# Side-chain changes in a minibinder against a Chloroflexota diphosphokinase

Target sequence: MTVYLGLGSNLGCRERNLAECVRRLSGQPPVSQPPVRPDSPPAHESLLKSGDLRLVRSSDVYETEPWGFADQRPFLNLVLEISTGVPPQQLLAGVKELETMLGRLPTPRTEERYGPRLIDIDILLYGSEIVDLPGLQVPHPRLHQRAFVLVPMAEIAQELIHPVLGISIGDLAGRVDGKDGVKKWSGQG

Starting binder, 67 residues: MSEKDLERIVKQMRKNFEKMKKNPNIRKVKLFLRFVESWMKSGKVSSDFKKLRREIKRFLEKLEKKR

This is the structural model for those sequences.
């Protein structure tokens, strides 16, 4: 099944957070996780296992300029195309677990100020399937109104048809409010 | 969104609605109406956009009565 995920970060080292999320979703071991001590009990396995997801392609990273008078740092966003046999509810549970794990990465200085989530992961589309359950709505109910998702998504899936609206991602991205405030990120910030 | 862009979006949604009428599914029509109504709350609308929403709602009501 072809699935599109939206990733976003506006806290900490935004690009590093996105890169680590992509690594975890690709089934690679976490770079920043300390090794398990020989005398520790075995760690619990993640809900998403190696081989559960295959990364097909990624958009470039985009930055959304802060609108008006928001106090937040600008988001970095990207969209992933993945291939998976994992059902939508299990995928949701796995990405929620990953959001939690990534928001709690230890620091060398043992600072514990980072309680909030460093990364947001949204399920945008799950093939052409329509899922409408508590806490799981696919297509994402705001996808067609979010320039910070549509612009990167159109980079990798311009011809894809929104399964509810019947409009291509390229047409949605070309007409969404705020598209001019979404720019490819150059690594400088 | 320009008025021309809105006209194109509404035209595309009407084309999709015609496909839905050929092979009706109550759940899909309900969801389509929800997306259209959500879009109208947060975006610019036209009289044709409002007319489309009413047509979808009437069609859904007919499907629910024939169940």
């Amino acid at each position: 099944m072809t699935v599109y995920l939206g990733l976003g970060s506006n806290l900490g080292c935004r690009e590093r957070n996105l890169a680590e999320c992509v690594r975890r979703l690709s089934g690679q071991p976490p770079v920043s996780q300390p090794p398990v001590r020989p005398d520790s009990p075995p760690a619990h396995e993640s809900l998403l296992k190696s081989g559960d997801l295959r990364l097909v392609r990624s958009s470039d990273v985009y930055e959304t300029e802060p609108w008006g008078f928001a106090d937040q740092r600008p988001f970095l966003n990207l969209v992933l195309e993945i291939s998976t046999g994992v059902p939508p509810q299990q995928l949701l549970a796995g990405v929620k677990e990953l959001e939690t794990m990534l928001g709690r990465l230890p620091t060398p200085r043992t600072e514990e100020r980072y309680g909030p989530r460093l990364i947001d992961i949204d399920i945008l589309l799950y093939g052409s399937e329509i899922v409408d359950l508590p806490g799981l709505q696919v297509p994402h109910p705001r996808l067609h109104q979010r320039a910070f998702v549509l612009v990167p998504m159109a980079e990798i899936a311009q011809e894809l048809i929104h399964p509810v609206l019947g409009i291509s991602i390229g047409d949605l991205a070309g007409r969404v409010d705020g598209k001019d405030g979404v720019k490819k990120w150059s690594g400088q910030g | 969104m320009s008025e021309k862009d809105l006209e194109r979006i509404v035209k595309q949604m009407r084309k999709n609605f015609e496909k839905m009428k050929k092979n009706p599914n109550i759940r899909k029509v309900k969801l389509f109406l929800r997306f259209v109504e959500s879009w109208m709350k947060s975006g610019k609308v036209s009289s044709d956009f409002k007319k489309l929403r009413r047509e979808i709602k009437r069609f859904l009501e007919k499907l629910e009565k024939k169940r």

The target was 2-amino-4-hydroxy-6-hydroxymethyldihydropteridine diphosphokinase from Chloroflexota. All structures and binding outcomes here were computed rather than measured.

Two binder helices covered a site made largely of loops. Helix 1 ran along the target's Ile167, Asp171 and Arg175. Helix 2 laid hydrophobic side chains over the target's Ile130, Pro141, His144, Val164 and Leu165, with polar contacts to Asp132 and Gln145. Each round changed the best design so far, the incumbent, and was compared with it.

## Round 1: Q12H + R34M

Q12H + R34M produced far weaker predicted binding. Gln12, in helix 1, had rested on the target's Ile167 and hydrogen-bonded to Asp171, while Arg34, in helix 2, had formed a salt bridge with Asp132. Methionine cannot keep that bridge, and histidine may have lacked glutamine's flexible reach. The variant could not be placed reliably, so the cause stayed uncertain.

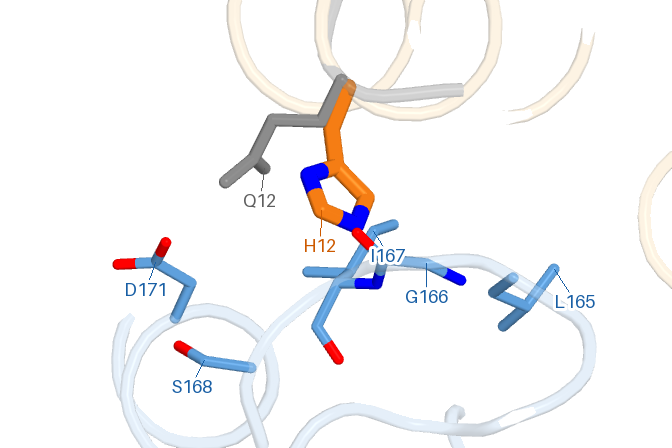
Q12H laid onto the earlier pose near Ile167 and Asp171, with the old side chain gray, the new one orange and target residues blue. Each close-up shows one of several predicted models, with close polar atoms joined by dashes; only those that persist from model to model count as bonds in the text.

## Round 2: R27I + F35Y

Carrying R27I + F35Y, the binder was about unchanged in predicted binding. Ile27, in helix 2, gave up arginine's hydrogen bond to the backbone of the target's Ile130. Tyr35 kept phenylalanine's packing against the target's Pro141, His144, His162, Val164 and Leu165, and added a hydrogen bond to the Pro139 backbone. Gain and loss may have cancelled, and the starting design stayed.

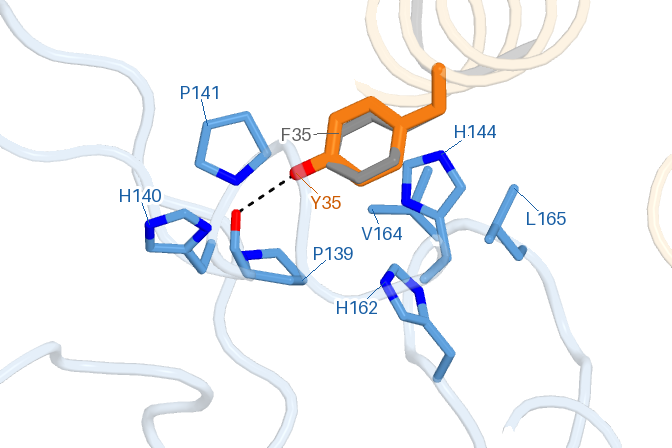
F35Y among the target's Pro139, Pro141, His144, His162, Val164 and Leu165.

## Round 3: M13R + S38T

Once M13R + S38T was made, the modelled interaction was severely undermined, and no dependable pose emerged. Met13, in helix 1, had only grazed the target's Leu165 and Ile167, as Ser38, in helix 2, had grazed Gln145. A charge beside those hydrophobic residues could have been costly, though threonine's poorer fit to a helix was another candidate.

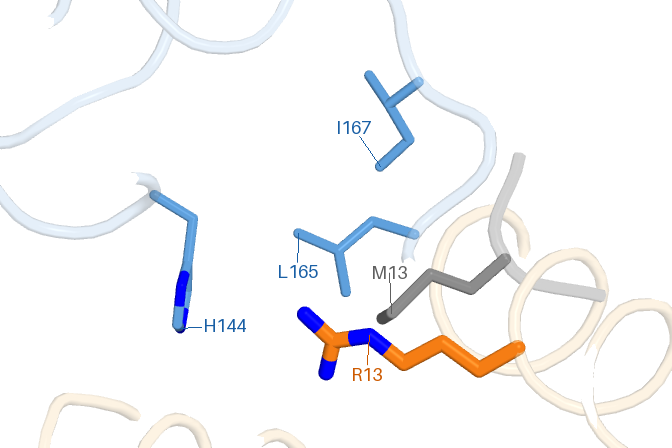
M13R near the target's His144, Leu165 and Ile167.

## Round 4: R34Y

In silico, R34Y raised affinity for the target. The binder traded its salt bridge with the target's Asp132 for a hydrogen bond from Tyr34 to the Pro141 backbone. Binder Ser38 also engaged His144, while Asp5 lost its salt bridge with Arg175. Exposed salt bridges often contribute little, which may explain why the trade paid off. This variant became the incumbent.

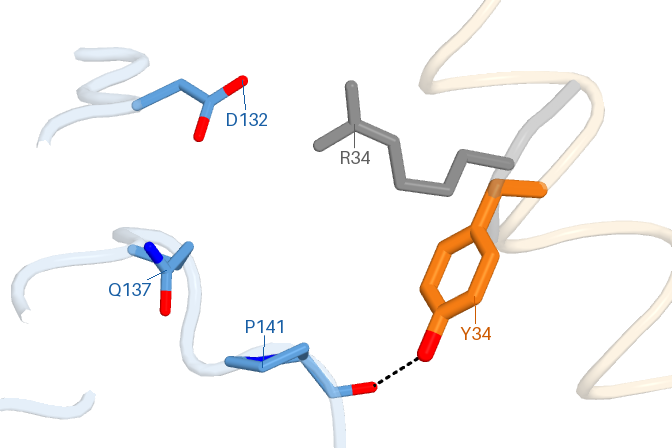
R34Y beside the target's Asp132, Gln137 and Pro141.

## Round 5: S38M + S42T

Next to the incumbent, the S38M + S42T variant was predicted to bind about equally well. Met38 replaced serine's hydrogen bonds to the target's His144 and Gln145 with packing on Pro141 and Arg142. Farther along helix 2, Thr42 hydrogen-bonded to Gln145, which Ser42 had only brushed. This edge seemed to accept either arrangement, and neither change was kept.

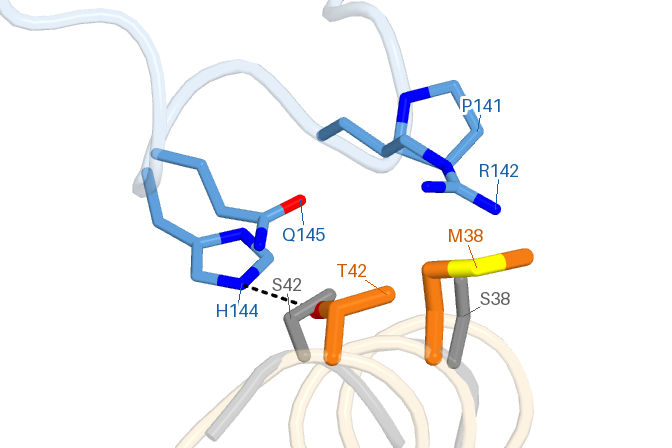
S38M and S42T near the target's Pro141, Arg142, His144 and Gln145, with the old binder laid onto the new pose.

## Round 6: M13D + Y34P

The M13D + Y34P variant's affinity probably sank far below the incumbent's, and its placement was unreliable. Asp13 put a charge where methionine had skimmed the target's Leu165 and Ile167. Pro34 removed the tyrosine that bonded to Pro141, and proline tends to break a helix. Either could have accounted for the result.

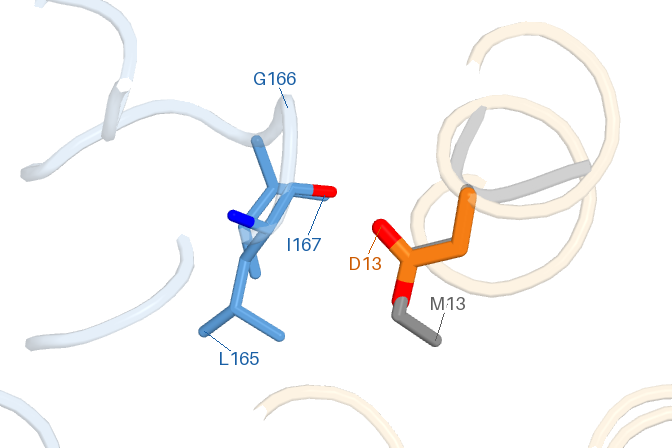
M13D laid onto the earlier pose beside the target's Leu165, Gly166 and Ile167.

## Round 7: L31F

What L31F produced was much weaker predicted binding. In helix 2, Phe31 retained leucine's packing on the target's Ile130 and Val164 and also reached Asp132. Elsewhere, binder Ile9 lost contact with Asp171 and Ser38 stopped packing on His144, although Gln12 regained its bond to Asp171. These modest shifts did not explain so large a drop.

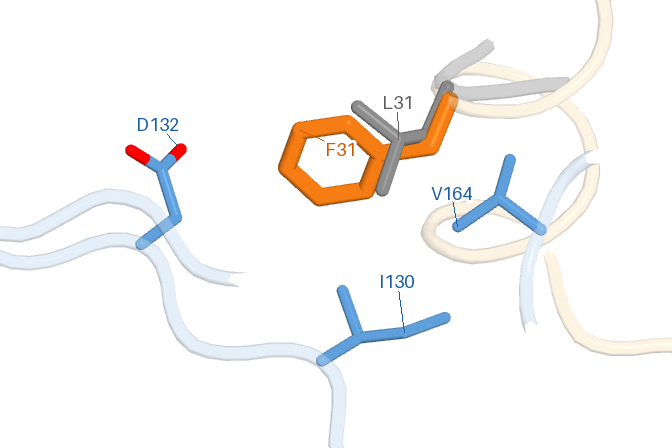
L31F against the target's Ile130, Asp132 and Val164.

## Round 8: F32W + Y34L

With F32W + Y34L, the binder was badly impaired in predicted binding and had no trustworthy pose. Phe32, in helix 2, had lain against the target's Val164 and Leu165, where tryptophan may have been too bulky. Leu34 also lacked the hydroxyl available for bonding to the Pro141 backbone. The two effects could not be separated.

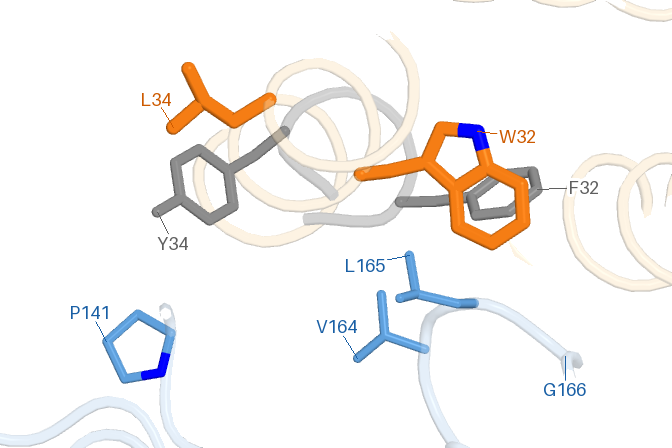
F32W and Y34L near the target's Pro141, Val164 and Leu165.

## Round 9: K28A + S42G

After K28A + S42G, the computed interaction was weakened. Lys28, in helix 2, had packed on the target's Ile130. Alanine was too short to do so, and nearby binder Leu31 lost its hold on Ile130 and Val164. Gly42, like serine, made little contact but may have loosened the helix. Lysine's long hydrocarbon stem plausibly helped seat this end of the binder.

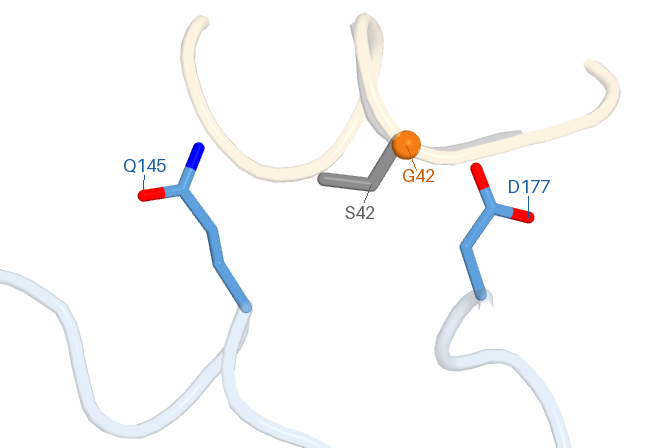
S42G near the target's Gln145 and Asp177.

## Round 10: I9T + L31F

In silico, I9T + L31F increased affinity over the incumbent. In helix 1, Ile9 had packed on the target's Ile167 and Asp171, whereas Thr9 hydrogen-bonded to Arg175. Binder Met1 and Asp5 recovered contacts with Asp177 and Arg175, respectively. Phe31 covered Ile130 and Val164, as leucine had, along with Asp132 and Pro139.

L31F alone had fared badly on the same incumbent, so I9T made the difference in the presence of Phe31. A small polar residue may have let helix 1 settle in a way that suited the ring. I9T was never tried alone. Both changes were carried forward.

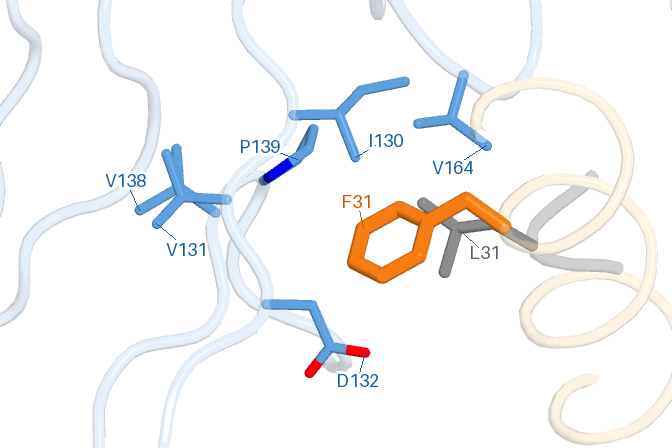
L31F among the target's Ile130, Asp132, Val138, Pro139 and Val164.

## Round 11: Q12I + F35A

Compared with the incumbent, the Q12I + F35A variant was predicted to bind far worse. Ile12 still packed on the target's Ile167 but could not reproduce glutamine's hydrogen bonds to Asp171 and Arg175. Ala35 kept packing only on Leu165, vacating the ring's place among Pro139, Pro141, His144, His162 and Val164. Both losses probably mattered.

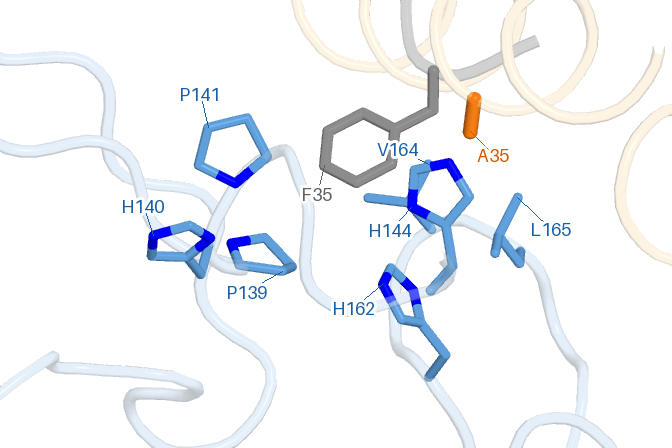
F35A amid the target's Pro141, His144, His162, Val164 and Leu165.

## Round 12: F32R + S38F

The affinity of F32R + S38F likely fell well below the incumbent's, with no credible pose to inspect. Arg32 brought a charge to where phenylalanine had met the target's hydrophobic Val164 and Leu165. Phe38 put a rigid ring where serine had lightly touched Gln145. Burying that charge or crowding that edge could each have been responsible.

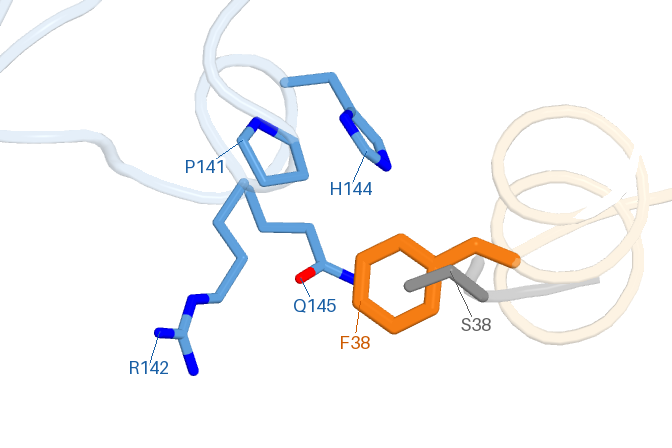
S38F near the target's Pro141, Arg142, His144 and Gln145.

## Round 13: F32L + S42R

F32L + S42R yielded essentially unaltered predicted binding. Leu32 stayed on the target's Val164 but let go of Leu165, and Arg42 packed on Gln145 in place of serine's hydrogen bond. Binder Met20 picked up contact with Val164, perhaps compensating. Position 32 evidently did not require a ring, but the incumbent stayed.

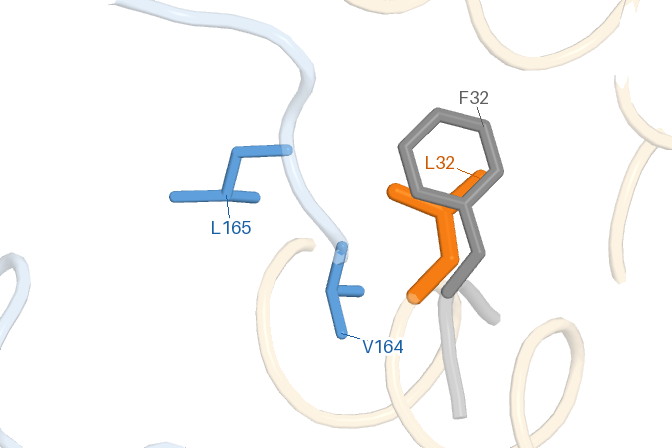
F32L beside the target's Val164 and Leu165.

## Round 14: T9V + Y34T

Carrying T9V + Y34T, the binder was greatly impaired in modelled binding. Valine resembles threonine in shape but has no hydroxyl, and the bond to the target's Arg175 vanished. So did the contacts of binder Met1 with Asp177, Asp5 with Arg175 and Gln12 with Asp171. Thr34 packed on Pro141, which Tyr34 had only grazed in this incumbent. The pattern suggested a loosened helix 1, though Y34T could have contributed.

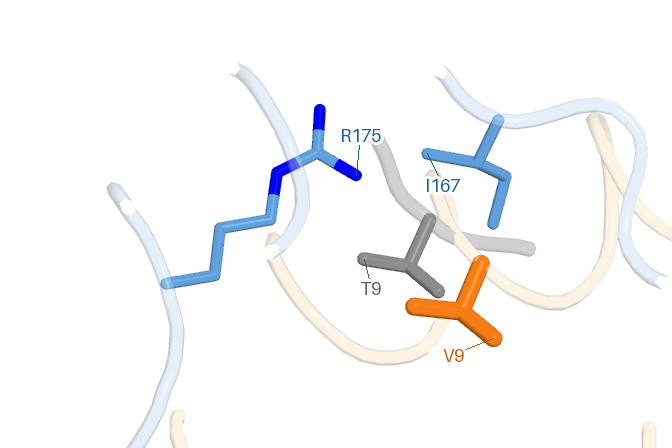
T9V near the target's Ile167 and Arg175.

## Round 15: F35T + W39S

Once F35T + W39S was introduced, the predicted interaction was sharply undermined. Thr35 retained packing only on the target's Val164 and Leu165. A helical turn away, Trp39 had covered His144, Leu165, Ile167 and Leu172, whereas Ser39 offered just a hydrogen bond to His144. Removing both rings probably hollowed out the middle of the interface.

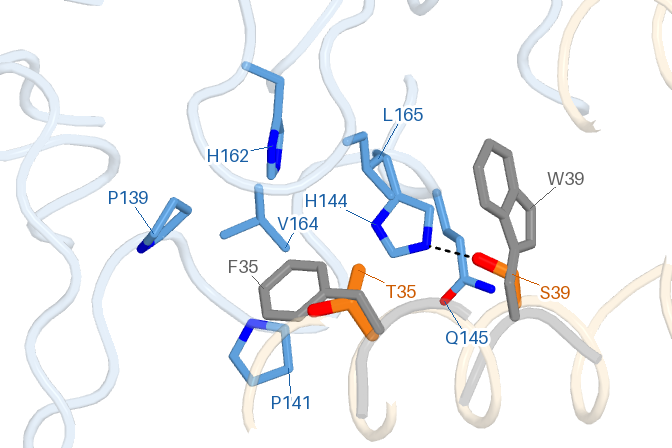
F35T and W39S near the target's Pro141, His144, His162, Val164 and Leu165.

## Round 16: M13V + F32M

In silico, M13V + F32M improved affinity. Val13, like methionine, only skimmed the target's Leu165 and Ile167, and Met32 kept Val164 while releasing Leu165. The gains appeared elsewhere: binder Lys28 reached Val164 and hydrogen-bonded to the Pro163 backbone, and the Phe35 backbone bonded to His144. Smaller or more flexible side chains may have let helix 2 settle, but neither change could be credited alone. Both were carried forward.

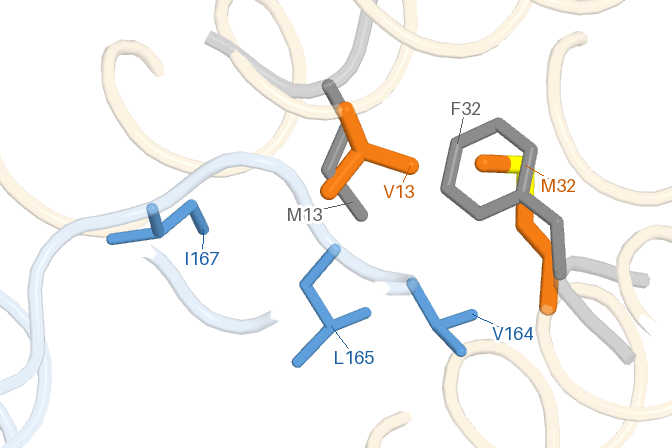
M13V and F32M beside the target's Val164, Leu165 and Ile167.

## Round 17: F31Y + F35W

Against the incumbent, the F31Y + F35W variant was expected to bind much worse. Tyr31 gained a hydrogen bond to the backbone of the target's Val131 but left Asp132 and Gln137. Trp35 kept packing on His144 and Leu165 while losing Pro141, His162 and Val164, and binder Lys28 came away from Pro163 and Val164. The enlarged side chains may have propped helix 2 off the surface.

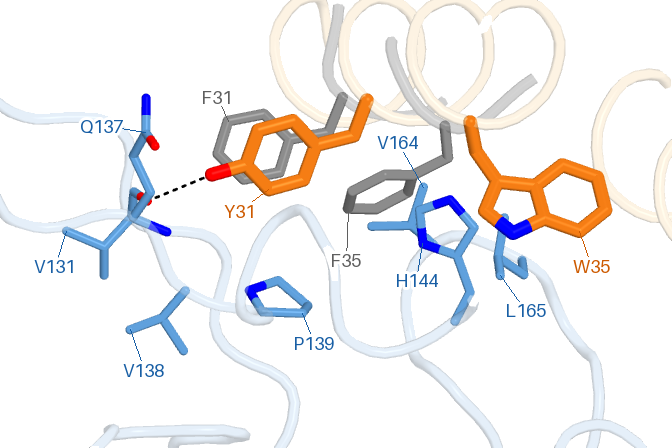
F31Y and F35W near the target's Val131, Pro139, His144, Val164 and Leu165.

## The final design and what this target wants

The best design came from round 16 and carried I9T + M13V + L31F + F32M + R34Y. It had a confidently modelled interface and was predicted to bind far better than the start.

Final sequence: MSEKDLERTVKQVRKNFEKMKKNPNIRKVKFMLYFVESWMKSGKVSSDFKKLRREIKRFLEKLEKKR

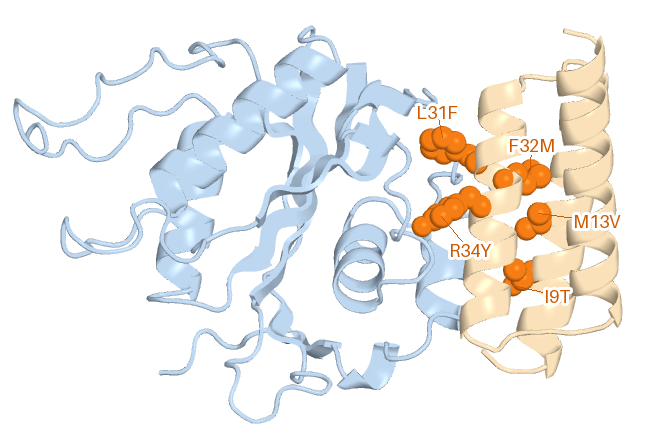
The final complex, with the target pale blue, the binder pale orange and side chains that differ from the start as orange spheres.

On binder helix 2, the predictions favored an aromatic center: Phe35 among the target's Pro141, His144, His162, Val164 and Leu165, and Trp39 over His144, Leu165 and Leu172. Tyrosine appeared tolerable at 35. They also favored Tyr34 near Pro141 over a salt bridge to Asp132, a medium-sized hydrophobic residue at 32 against Val164, and the long Lys28 beside Ile130. Phe31 was favored only in company with Thr9. Positions 38 and 42 allowed some variety.

On helix 1, the predictions favored hydrogen-bonding side chains, with Thr9 facing the target's Arg175 and Gln12 facing Asp171 and Arg175, plus a hydrophobic residue such as valine at 13.

They argued against charges at 13 or 32, tryptophan at 32 or 35, small residues at 35 or 39, proline within helix 2, and loss of the polar groups at 9 and 12. These warnings came from paired changes, so each is best treated as provisional.